Researcher: The target is an OsmC family peroxiredoxin from Burkholderiales: MRPLELLEIALAACIRMSIDMATERAGATPPAVTVRVTIDRQDHETGFDVSLHFATAPSPAHEALAHEAVRTSPVARTLGKPVAIRPAAIVTT

The starting minibinder is: SVEVSPETLEKVVEAMKDAVEMVVEFYGPKTVEEFVEVLEEKNPGMVEQLKKELGEHPVEKAFKMFELAFEAIKKGIDFEELVEQIAEVLES

The two are predicted to dock like this:
């Protein structure tokens, strides 16, 4: 296991918890979701890519809730401004 | 493999600390044991999925980092000491 991979797991867990908290506040029950974080170290900045993998297609309301939770998470605020978090990819299996 | 710069490590540790503070505010765990219970209860499928993808040992290390952040918040351990503790987990 590489150190960067461990950090990606920890950040993914942080974002997953932010989605759960937003979901509880909204009283919503979105489809199951898995968060993946990829950290891409560059010369003088670090890039963070977040993707949301839903078990079934979320409704537009559930998708918006998840995007807002990611945008407003403590992770996004701490890791810099502007944070280059791309819109979540919707993956249906 | 990718080596972690000190700047990147510090950013990640700060983000983990802020996320743990959010959990403490929202769910109110008082002990490390309660904190771990909250993480597992609120993410019932996540732990098992991560173990399948990455193995049990790496997931246990990631959770250890959250425990260290929780103790830092509760015991007032300074940020530099937390960073060194997280680095030790990454190297173990």
């Amino acid at each position: 296991m590489r150190p960067l991979e461990l950090l990606e797991i920890a950040l993914a867990a942080c974002i997953r918890m932010s989605i759960d908290m937003a979901t509880e506040r909204a009283g919503a029950t979105p489809p199951a979701v898995t968060v993946r974080v990829t950290i891409d170290r560059q010369d003088h900045e670090t890039g963070f890519d977040v993707s949301l993998h839903f078990a079934t297609a979320p409704s537009p309301a559930h998708e918006a809730l998840a995007h807002e939770a990611v945008r407003t998470s403590p992770v996004a605020r701490t890791l810099g401004k502007p944070v280059a978090i791309r819109p979540a990819a919707i993956v249906t299996t | 493999s990718v080596e972690v710069s000190p700047e990147t490590l510090e950013k990640v540790v700060e983000a983990m600390k802020d996320a743990v503070e959010m959990v403490v505010e929202f769910y109110g765990p008082k002990t490390v044991e309660e904190f771990v219970e909250v993480l597992e209860e609120k993410n019932p499928g996540m732990v098992e999925q991560l173990k399948k993808e990455l193995g049990e040992h790496p997931v246990e290390k990631a959770f250890k980092m959250f425990e260290l952040a929780f103790e830092a918040i509760k015991k007032g351990i300074d940020f530099e000491e937390l960073v060194e503790q997280i680095a030790e987990v990454l190297e173990s």

Modeller: All structures and binding changes here are a computational model's predictions, not observations.

Researcher: Do A to K at binder position 62 and M to L at 65 make it a weaker binder?

Modeller: Yes, it is predicted to be weaker. Originally, A62 grazes target I9 and M65 rests on target L6. The mutant cannot be placed reliably, and neither change can be blamed alone.

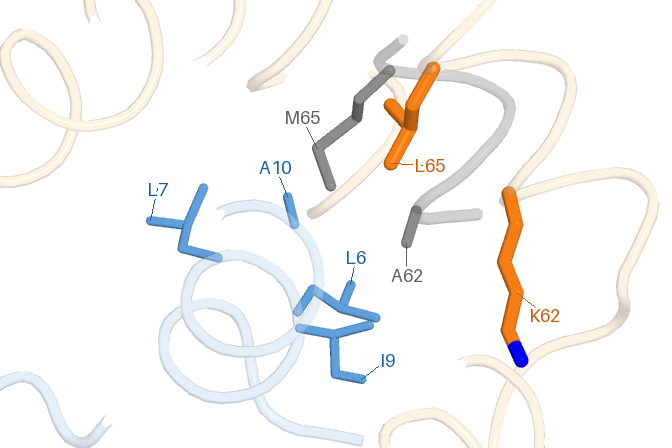
A62K and M65L laid onto the earlier pose near target L6, L7, I9 and A10, with old side chains gray, new ones orange and target residues blue. Each close-up shows one of several predicted models, with close polar atoms joined by dashes; a bond that most other predictions lack is treated as absent in the text.

Researcher: Does L to M at position 90 make the binder stickier?

Modeller: No, less sticky in the prediction. L90 nestles against target P3, L6 and L7. Leucine's branched shape may suit that patch, but the mutant has no dependable pose to compare.

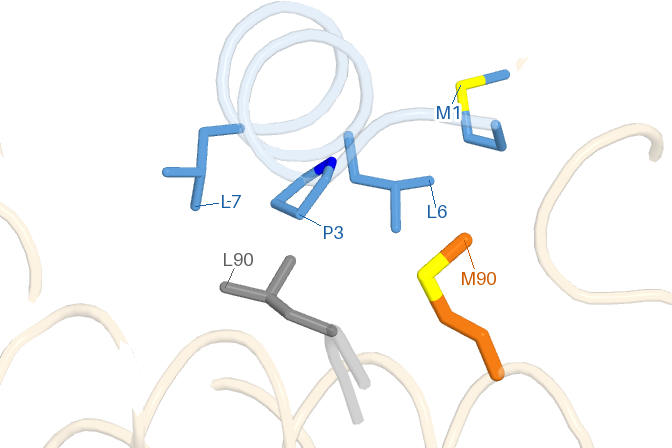
L90M laid onto the earlier pose near target P3, L6 and L7.

Researcher: What do A to Q at position 19 and A to I at 62 do to the strength of the complex?

Modeller: They are predicted to strengthen it greatly, making this mutant the baseline. Q19 keeps alanine's contact with target C14, adds P74, and hydrogen-bonds to the target's S18 and C14 backbone. I62 packs against target L6 and I9, where alanine hardly reached. Both plausibly fill spare room, though their shares are not separated.

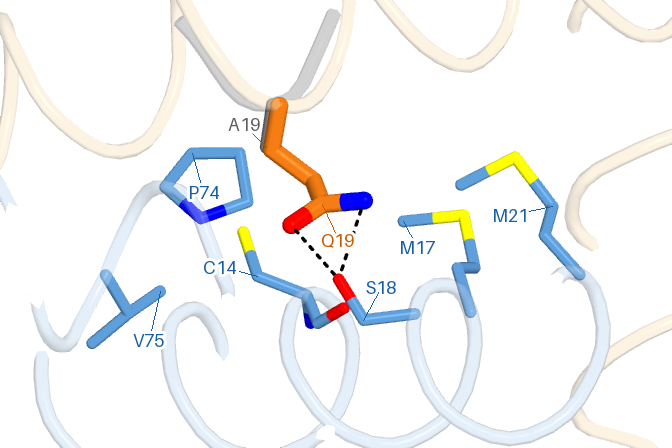
A19Q among target C14, S18 and P74.

Researcher: Does V to E at position 2 weaken binding?

Modeller: Not weaker; stronger, in fact, as modelled, so E2 joins the baseline. Valine has no lasting contact, and glutamate only brushes target R2. Charge attraction may help, but so faint a contact explains little.

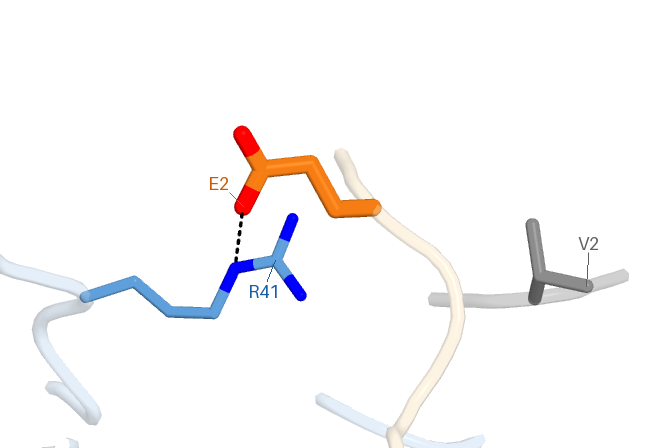
V2E near target R41, with the old binder laid onto the new pose.

Researcher: Do E to S at position 2 and F to Y at 26 make it stickier?

Modeller: No, about equally sticky by prediction, so the baseline stays. S2 loses the brush with target R2, while Y26 lies against target M21 and R25 as phenylalanine does, suggesting either ring serves.

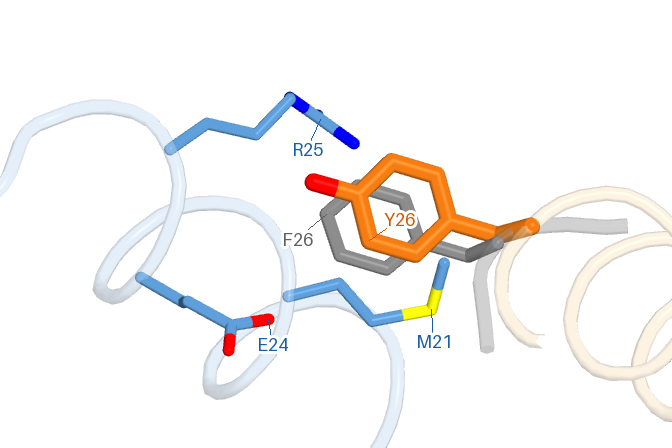
F26Y beside target M21, E24 and R25.

Researcher: What does A to Q at position 15 do to the complex?

Modeller: It weakens it in the model. A15 sits against target V75, T78 and L79. Glutamine adds hydrogen bonds to the target's T78 and V75 backbone but leaves L79, and binder D18 loses its bond to target T78. The new bonds apparently don't repay the disturbance.

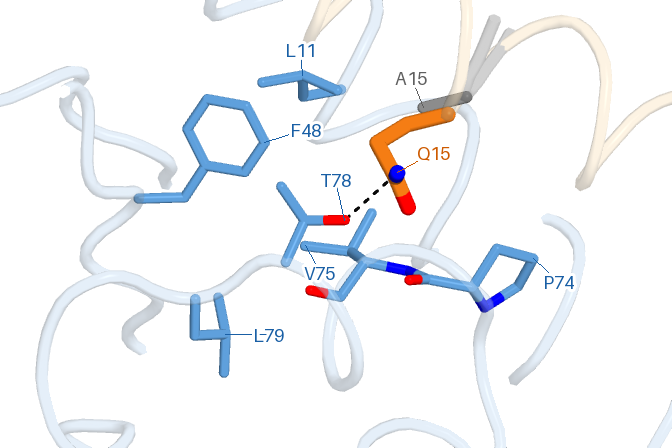
A15Q among target V75, T78 and L79.

Researcher: Is the binder weaker with M to A at position 65?

Modeller: Yes, predicted binding is weaker. Methionine lightly touches target L6 and A10, and alanine holds neither. Even this marginal nonpolar cover seems useful.

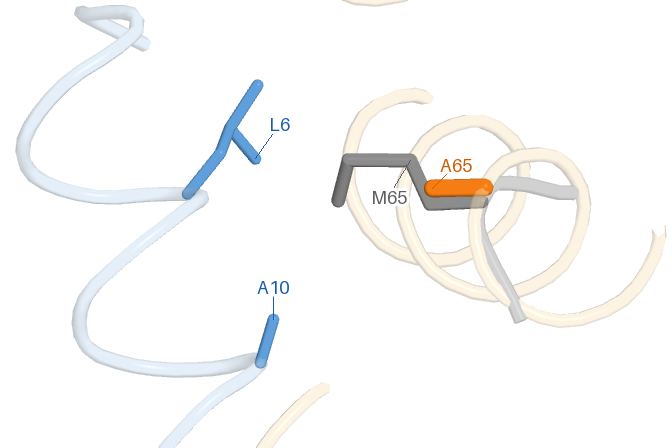
M65A near target L6 and A10.

Researcher: Is it stickier with E to V at position 3 and Q to G at 19?

Modeller: No, it is computed to be less sticky. V3 loses a faint contact with target R41. G19 gives up the hydrogen bond to target S18 and most of the packing there. Glycine may also loosen the helix, but either change could be responsible.

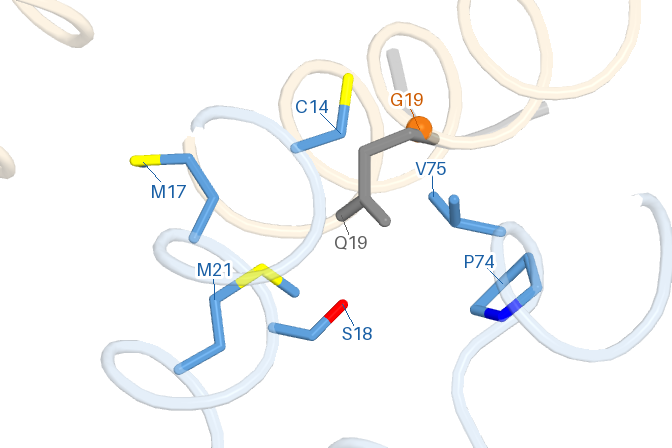
Q19G among target C14, M17, S18 and P74.

Researcher: How do P to M at position 58 and M to I at 65 affect the complex?

Modeller: They are expected to weaken it. Position 58 trades target M1 for L6, while I65 loses methionine's light touch on target L6 and A10. Their effects can't be separated.

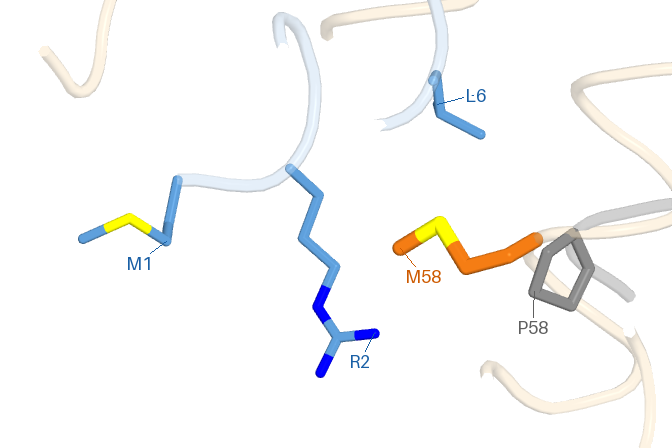
P58M near target M1, R2 and L6.

Researcher: Does S to E at position 1 make a weaker binder?

Modeller: Yes, far weaker in the prediction. Serine skims target R2 and L4, whereas glutamate forms a salt bridge with that arginine. This looks favorable, so the contacts don't explain the loss.

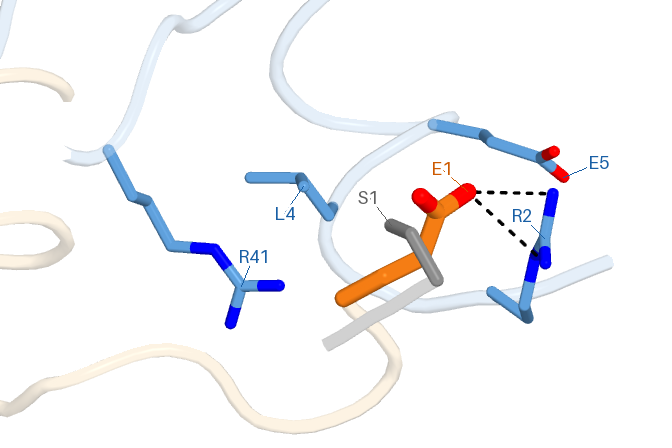
S1E near target R2, L4 and E5.

Researcher: Does Y to I at position 27 make it stickier?

Modeller: No, much less sticky, as modelled. Y27 leans on target M21 and hydrogen-bonds to target E24. Isoleucine lacks both ring and hydroxyl, a plausible cause, though the mutant's placement is uncertain.

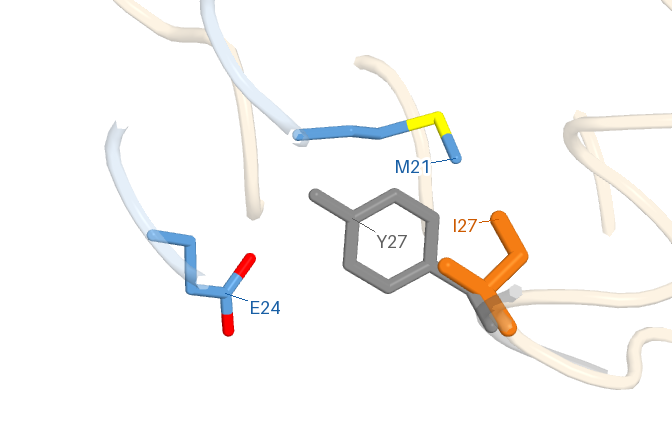
Y27I beside target M21 and E24.

Researcher: What does F to I at position 66 do to the complex's strength?

Modeller: Predicted strength falls sharply. F66 spans target A10, A13, C14 and M17, while isoleucine makes no stable contact. The target's small alanines probably leave a hollow that takes a large ring to fill.

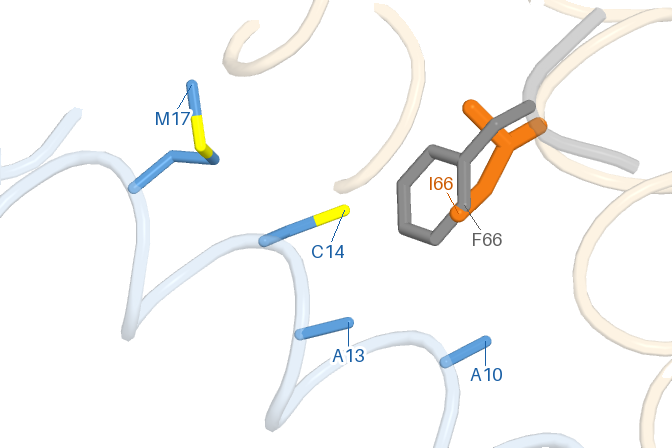
F66I facing target A10, A13, C14 and M17.

Researcher: Do K to V at position 42 and M to L at 65 weaken binding?

Modeller: Yes, greatly, the model predicts. K42 just reaches target D20 and E24, and M65 grazes target L6 and A10. Losing a positive charge near those acids might hurt, but with paired changes and no trustworthy pose, the cause stays open.

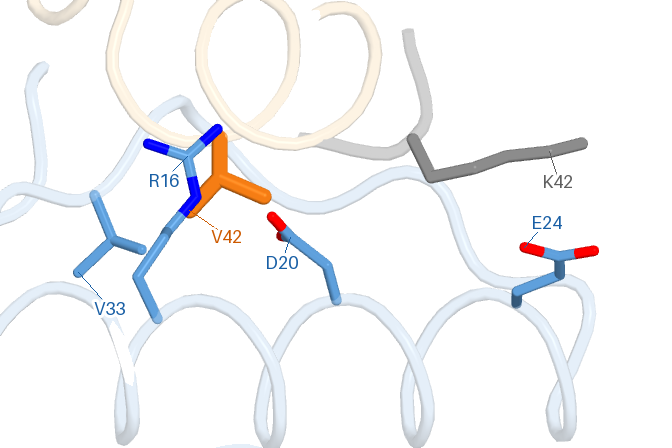
K42V laid onto the earlier pose near target D20 and E24.

Researcher: Is the binder stickier with Q to V at position 19?

Modeller: No, far less sticky by prediction. Valine still packs against target C14, M17 and P74 but cannot hydrogen-bond to target S18. That suggests glutamine's polar tip matters, though valine also suits helices less well.

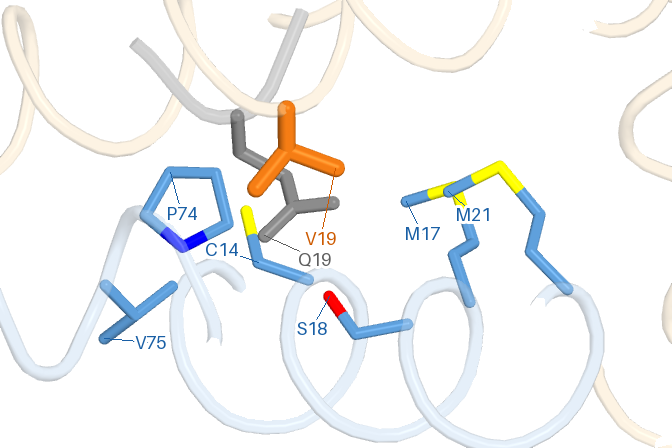
Q19V among target C14, M17, S18 and P74.

Researcher: What does F to Y at position 66 do to the complex?

Modeller: It weakens the modelled complex. Tyrosine keeps phenylalanine's contacts and adds hydrogen bonds to the backbone of target A10 and C14. Burying a hydroxyl in this nonpolar spot may cost more than those bonds return.

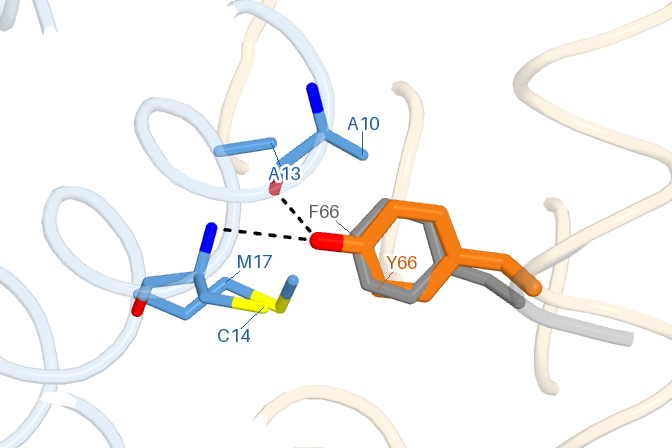
F66Y facing target A10, A13, C14 and M17.

Researcher: Does E to M at position 67 give a weaker binder?

Modeller: Yes, weaker as computed. Neither side chain stays in touch with the target, so direct contacts offer no explanation.

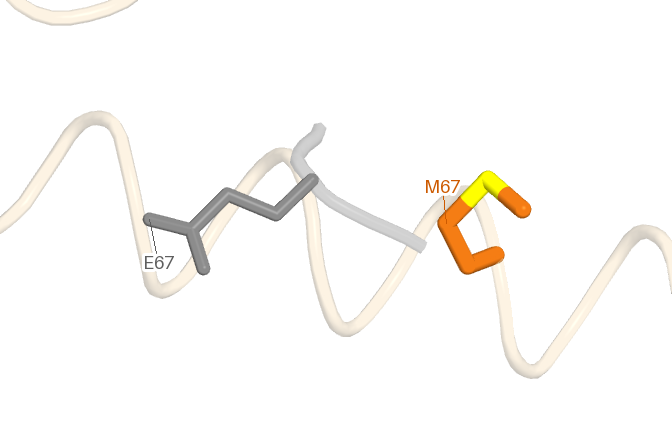
E67M, with the old binder laid onto the new pose and no target residue close enough to draw.

Researcher: Does A to Y at position 15 make it stickier?

Modeller: No, it is predicted to be much less sticky. Tyrosine keeps target V75 and reaches L11, but abandons target T78 and L79. Binder E14 and D18 also lose target T78. As with glutamine, the site seems too tight for a larger residue.

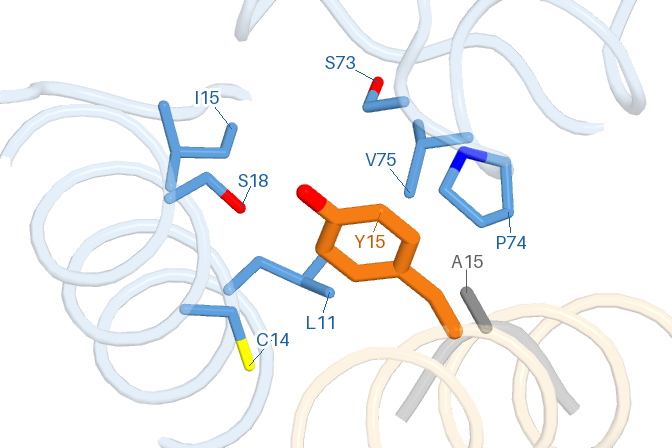
A15Y among target L11, P74 and V75.

Researcher: How does M to F at position 46 affect the complex's strength?

Modeller: It lowers the predicted strength. Methionine contacts target A13 and R16, while phenylalanine keeps only the alanine. A flexible chain may follow this surface better than a rigid ring.

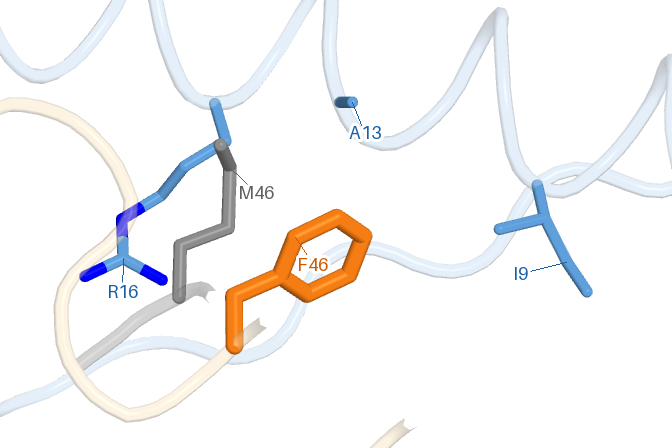
M46F near target I9, A13 and R16.

Researcher: Is binding weaker with S to H at position 1?

Modeller: Yes, weaker in the model. Histidine loses serine's slight contacts with target R2 and L4. Since glutamate also fares worse, a small residue may suit this end, though the contacts say little.

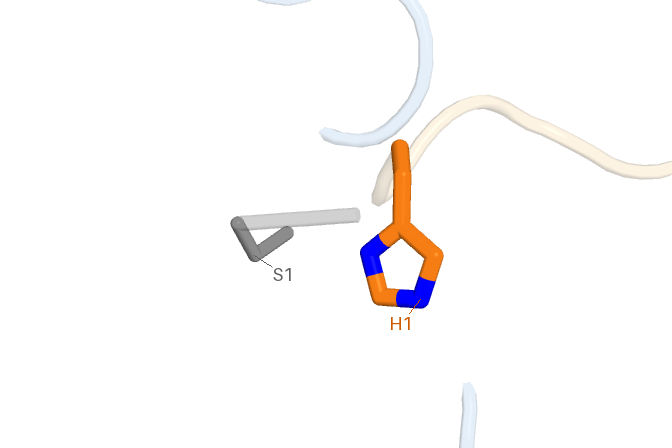
S1H, with the old binder laid onto the new pose and no target residue close enough to draw.

Researcher: Which design is best overall?

Modeller: The baseline carrying V to E at position 2, A to Q at 19 and A to I at 62. It is predicted to bind far better than the start, with a confidently modelled interface: SEEVSPETLEKVVEAMKDQVEMVVEFYGPKTVEEFVEVLEEKNPGMVEQLKKELGEHPVEKIFKMFELAFEAIKKGIDFEELVEQIAEVLES

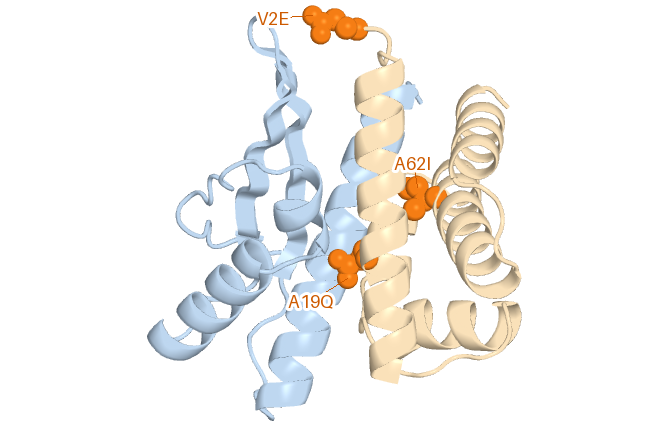
The whole final complex, target pale blue and binder pale orange, with side chains that differ from the start as orange spheres.

Researcher: What does this target want from a binder?

Modeller: The predictions favor closely fitted nonpolar packing on the target's helices: binder F66 over target A10, A13, C14 and M17, binder L90 and probably I62 around target L6, and flexible methionines at binder positions 46 and 65. They also favor side chains that both pack and hydrogen-bond, with binder Q19 reaching target S18 and binder Y27 reaching target E24. Binder positions 1 and 15 do best small, position 2 prefers glutamate to valine, and position 26 appears to accept phenylalanine or tyrosine.

They argue against bulk at 15, shortening 19, losing the ring at 27 or 66, adding a hydroxyl at 66, or swapping glutamate for methionine at 67. An extra hydrogen bond or salt bridge does not by itself promise stronger predicted binding.